# Mutating a minibinder against a GFA family protein

Target, a GFA family protein from Rhizobium rosettiformans: MTKLSELQGVRRLRGGCMCGAVAYEITDRFLYAMNCHCSKCRRTTGSAFKPIAGVAVEDFAVTAGSEALFRHGDPEGIHDMHCRTCGSLIYSWIAENGSVKVHVPMGTLSDPPSMKPSMHIFVGSKASWYEILDDLPQFEEFPD

Starting binder, a helical chain of 91 residues: GEKPEEEELIDLLERMMLLLRHLATIEDIPAKDRKILFKIFEELFEEYKELYKEFEDVDDEEWEEIEKEIEERYKELKEREKEFEEREKKR

The site spans the target's amino-terminal segment, the stretch from Val57 to Ser66, and the region around Trp93. All structures and binding outcomes here come from calculation, not experiment.

Each design mutates the incumbent, the best binder so far, and is compared with it. Mutations always refer to the binder.

## Along the binder's helices

R15Y replaces a charged arginine in helix 1 with an aromatic ring. The starting binder has no reliable pose, so none of its residues has known contacts. Predicted affinity decreases. The mutant also lacks a reliable pose, which leaves this comparison uncertain and unexplained.

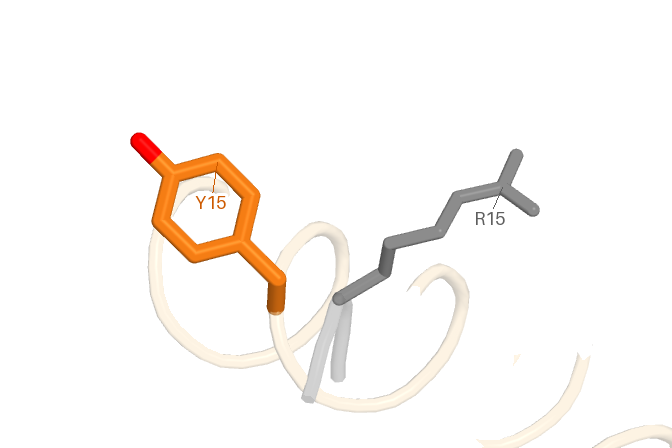
R15Y, with no target residue near enough to draw; close-ups show old side chains in gray, new ones in orange and target residues in blue. These views use one predicted model apiece and draw its polar contacts as dashes; only those that persist from model to model count as bonds in the text.

L37P exchanges a helix 2 leucine for proline. The calculation disfavors it, again without a settled pose. Proline lacks the backbone NH that a helix uses for hydrogen bonding, so it may disturb the fold.

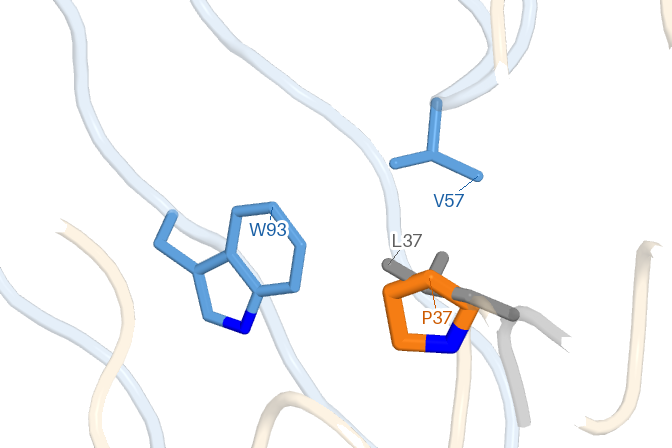
L37P with target Val57 and Trp93.

I10A+L18R+L19R shortens one hydrophobic side chain in helix 1 and gives two others a positive charge. The combination is predicted to diminish binding. The pose stays uncertain, and lost hydrophobic surface is only a possible cause.

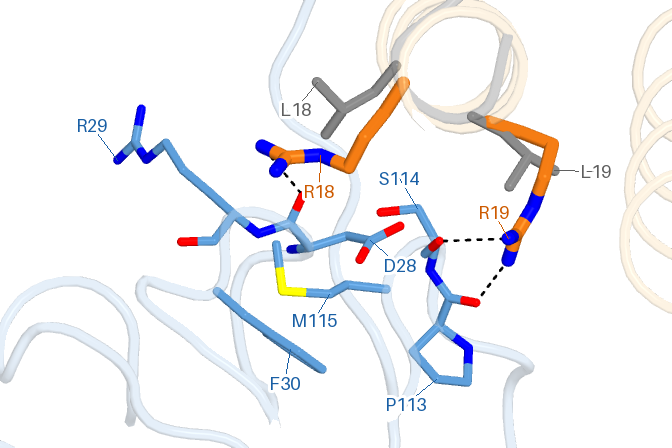
L18R+L19R with target Asp28, Arg29, Phe30 and Pro113 to Met115.

H22Y puts a larger ring in place of a histidine near the end of helix 1. Predicted affinity falls, with no dependable contacts to explain why.

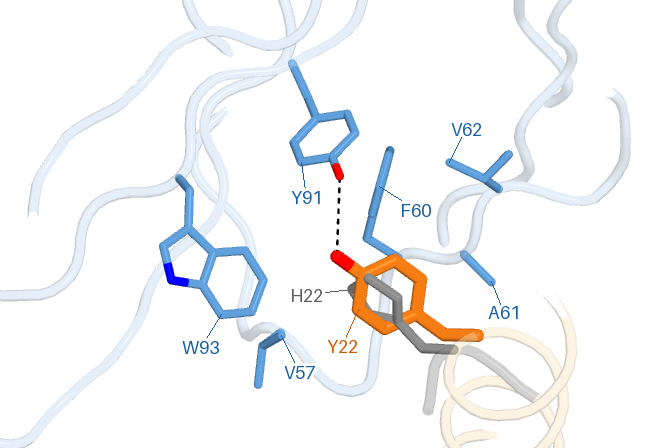
H22Y with target Val57, Phe60 to Val62, Tyr91 and Trp93.

E14T+R15Y+I26A removes two charges from helix 1 and trims an isoleucine in the following loop. This design is disfavored by the calculation, and its placement on the target is unresolved.

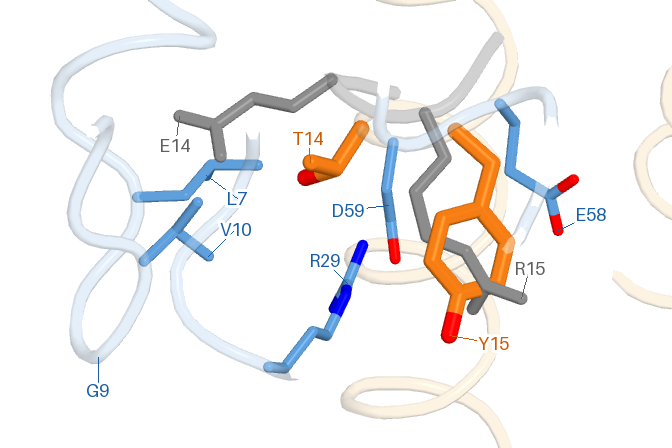
E14T+R15Y with target Leu7, Gly9, Val10, Arg29, Glu58 and Asp59.

E6D+I36R+E62Q shortens an acid in helix 1, adds a charge to helix 2 and neutralizes one in helix 3. Predicted affinity decreases, and no credible pose emerges to help separate their effects.

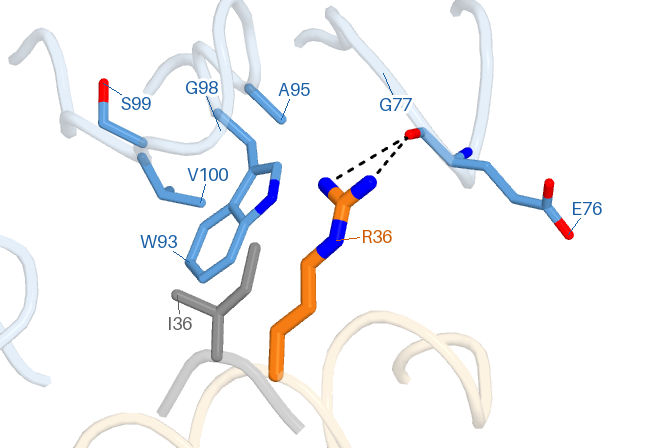
I36R with target Glu76, Trp93, Ala95 and Gly98 to Val100.

R15E reverses the charge of Arg15 in helix 1. It is predicted to diminish binding, although the pose is again too uncertain to reveal a cause.

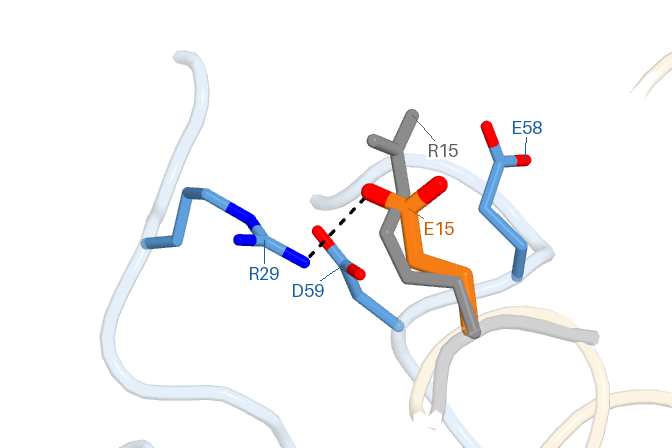
R15E with target Arg29, Glu58 and Asp59.

## Helix 1 and the following loop

L13I+R15L+I26V makes conservative swaps in helix 1 and the loop, and turns Arg15 hydrophobic. The calculation disfavors the set and finds no convincing pose. The starting binder remains the incumbent.

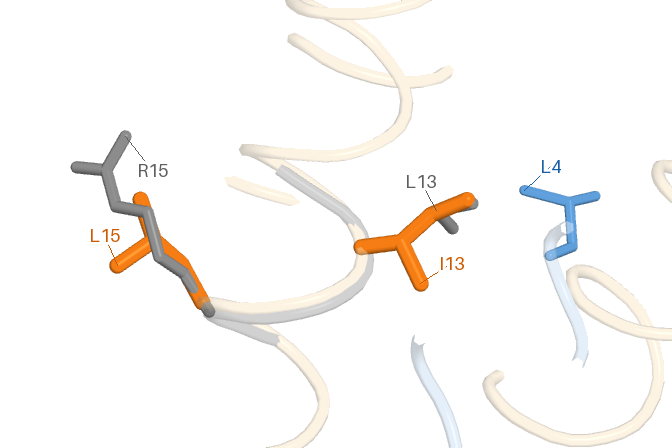
L13I+R15L with target Leu4.

H22N replaces the histidine ring in helix 1, which has no established partner, with a small amide. Predicted affinity increases greatly, and this design becomes the incumbent.

A well-defined pose appears, in which Asn22 hydrogen-bonds to the backbone of target Phe60 and Val62 and rests against Ala61. An amide can both donate and accept hydrogen bonds, which suits the exposed edge of a strand. Histidine and tyrosine probably lack the right size and geometry. As the only mutation, H22N gets the credit.

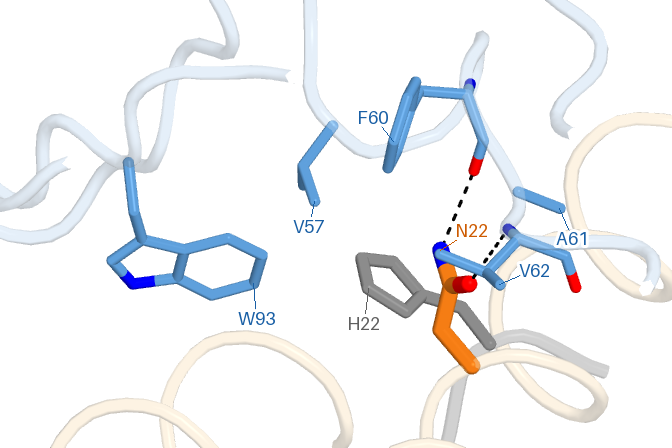
H22N with target Val57, Phe60 to Val62 and Trp93.

L18H+L19M+D28G alters three contacting residues. In helix 1, Leu18 lies against target Glu58, Asp59 and Ala61, and Leu19 against Val57 and Glu58. The backbone of loop residue Asp28 hydrogen-bonds to target Arg71.

Predicted affinity drops sharply, and the pose is no longer reliable. Disturbed packing beside Asn22 or a loop loosened by glycine could be responsible.

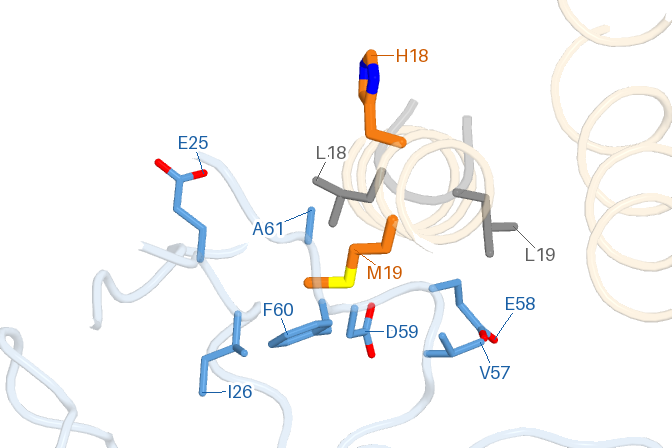
L18H+L19M with target Glu25, Ile26 and Val57 to Ala61.

E14R+I26L+I29L reverses a helix 1 charge and reshapes two loop side chains. Glu14 forms a salt bridge with target Arg12, while Ile26 touches target Val62 and Ile29 touches target Trp93. The set is predicted to boost binding, and all three mutations carry forward.

Both leucines keep those hydrophobic partners, but Arg14 now sits near the like charge of target Arg12. Binder Ile10 gains contact with target Leu7, and binder Pro30 with target Pro75 and Glu76. Hydrogen bonds from binder Glu6 to target Thr2 and from binder Asp28 to target Arg71 disappear. Better packing may outweigh these costs, though no mutation is isolated.

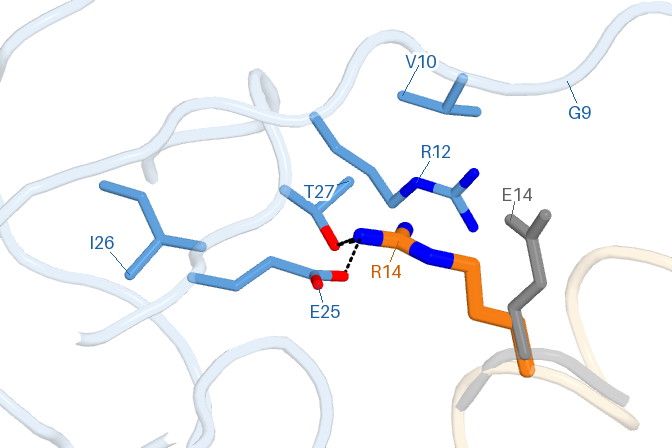
E14R with target Gly9, Val10, Arg12 and Glu25 to Thr27.

E2I+E7Q+L26E+L29Y changes both the amino-terminal region and the loop. Glu2 has no steady partner, Glu7 grazes target Gln8, and Leu26 and Leu29 cover target Val62 and Trp93. The calculation strongly disfavors this design, which loses its defined pose. A carboxylate against valine and a bulkier ring against tryptophan are plausible causes.

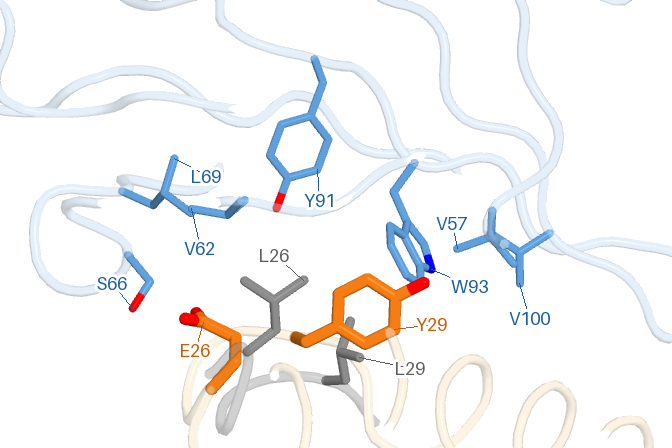
L26E+L29Y with target Val57, Val62, Leu69, Tyr91 and Trp93.

R14Q+L18M+L29I removes the positive charge near target Arg12, swaps the leucine over target Glu58, Asp59 and Ala61, and restores isoleucine against target Trp93. Predicted affinity is essentially unchanged, so the incumbent stays.

Gln14 packs against target Arg12, Met18 additionally reaches target Glu25 and Phe60, and Ile29 keeps its partner. Other contacts come and go, including a lost one between binder Ile36 and target Ser99. Gains and losses may cancel.

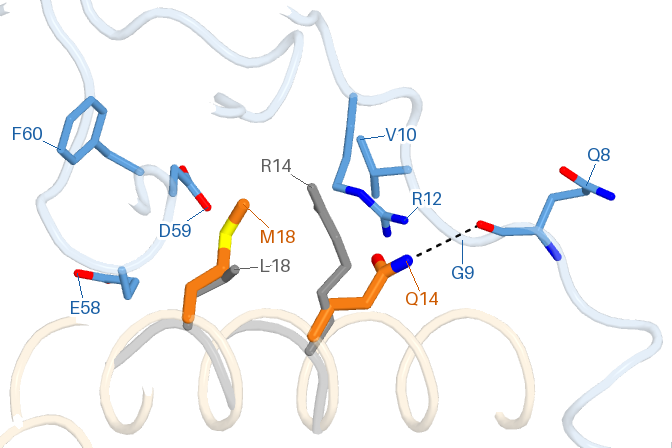
R14Q+L18M with target Gln8 to Val10, Arg12 and Glu58 to Phe60.

## Helix 3 and the amino-terminal half

I70Q makes a helix 3 isoleucine polar, at a position with no steady target contact. Predicted affinity decreases steeply, and the pose becomes uncertain. Interface contacts cannot explain this. Ile70 may instead support the core that holds the binder's helices in place.

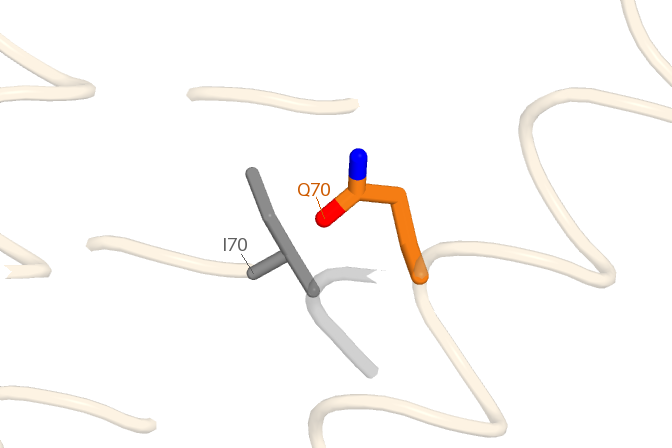
I70Q, with no target residue near enough to draw.

E6Y+R14N+R15A+L18R remodels helix 1. Glu6 brushes target Leu7, and Arg14 is close to target Arg12. Arg15 touches target Glu58 near the like charge of Arg29, while Leu18 covers target Glu58, Asp59 and Ala61. The calculation shows no real preference, and the mutations are dropped.

Tyr6 packs against target Thr2 and Leu7, Asn14 only grazes target Arg12, and Ala15 still touches target Glu58. Arg18 forms salt bridges with target Glu25 and Asp59 and hydrogen-bonds to the Glu58 backbone, but also approaches target Arg12 and Arg29. On this mixed surface, repulsion may offset attraction.

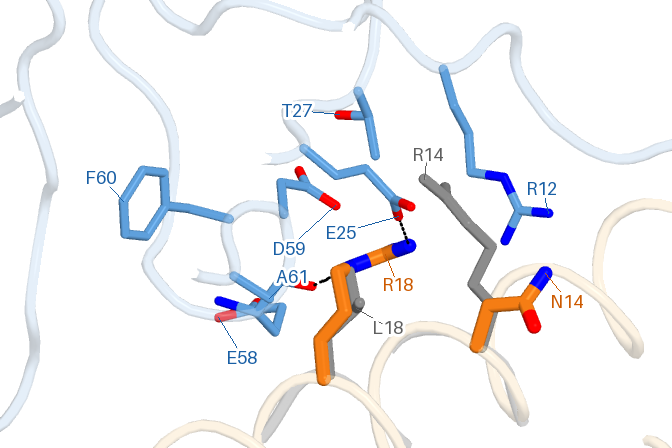
R14N+L18R with target Arg12, Glu25, Thr27 and Glu58 to Ala61.

K3R swaps one basic residue for another in the binder's amino-terminal tail, where Lys3 has no lasting target contact. Predicted binding holds about level, and the incumbent is retained. Arg3 finds no partner either, which probably explains the indifference.

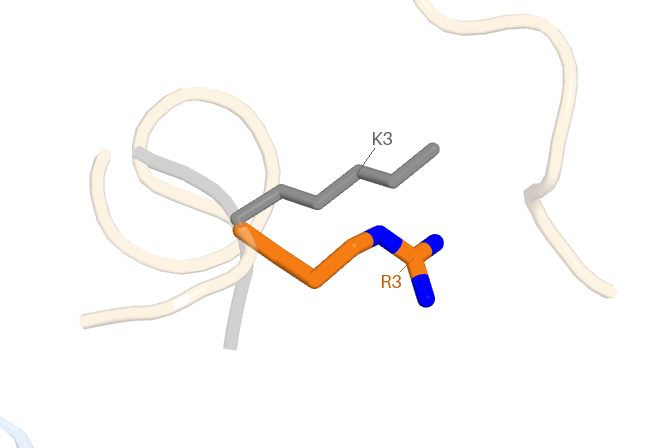
K3R, with no target residue near enough to draw.

L13Y+L18N+L44T+W63Y spans all three helices. Leu13 barely reaches target Leu4, against which Trp63 packs. Leu18 lies over target Glu58, Asp59 and Ala61, and Leu44 also touches that glutamate. Predicted affinity increases, making this design the incumbent.

Tyr13 and Tyr63 both pack against target Leu4, joined by binder Leu9. Asn18 hydrogen-bonds to the backbone of target Glu58 and touches Phe60 and Ala61, while binder Glu2 bonds to the backbone of target Gly9. Thr44 has no steady contact, and binder Leu19 loses target Val57. Fuller burial of target Leu4 and backbone bonding by an uncharged side chain are likely contributors, but their shares are unknown.

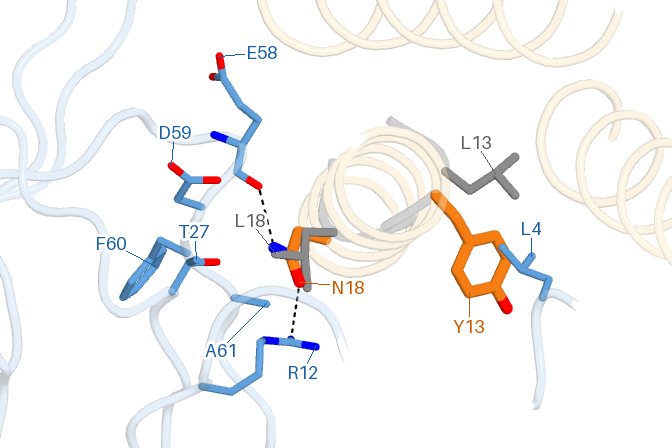
L13Y+L18N with target Leu4, Arg12, Thr27 and Glu58 to Ala61.

## What this target wants

The best design overall carries L13Y+E14R+L18N+H22N+I26L+I29L+L44T+W63Y. Its modelled interface is well defined, and its predicted affinity is far above that of the starting binder.

Final sequence: GEKPEEEELIDLYRRMMNLLRNLATLEDLPAKDRKILFKIFEETFEEYKELYKEFEDVDDEEYEEIEKEIEERYKELKEREKEFEEREKKR

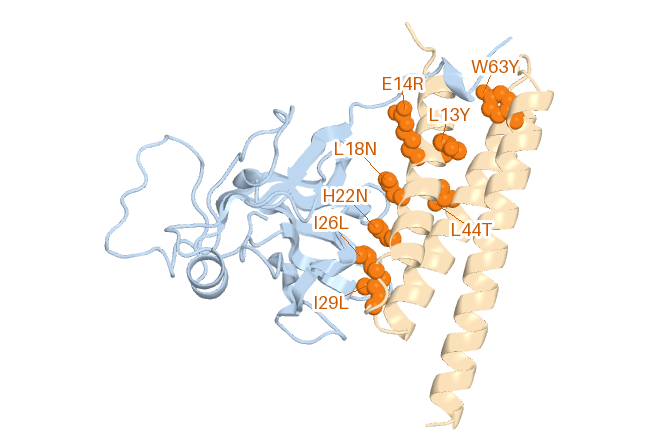
The final complex, with the target pale blue, the binder pale orange and side chains that differ from the start as orange spheres.

Above all, the predictions favor a small amide at binder position 22, bonding to the backbone of target Phe60 and Val62. Binder Asn18 and Arg21 extend this backbone recognition from target Glu58 to Thr63.

Hydrophobic packing flanks these bonds. The favored designs have leucines at binder positions 26 and 29 against target Val62 and Trp93, with Leu37 also meeting that tryptophan. In the best design, binder Leu9, Ile10, Tyr13, Tyr63 and Ile66 surround target Leu4.

Charge pairing appears less decisive, since predicted binding improves in a design that loses the salt bridge at position 14 and stays level in one that adds salt bridges at 18. The calculations argue against a ring at 22, proline at 37 and glutamine at 70, even though that last position lies off the interface. More tentatively, they discourage glycine at 28, an acid at 26 and tyrosine at 29, each tested only alongside other mutations.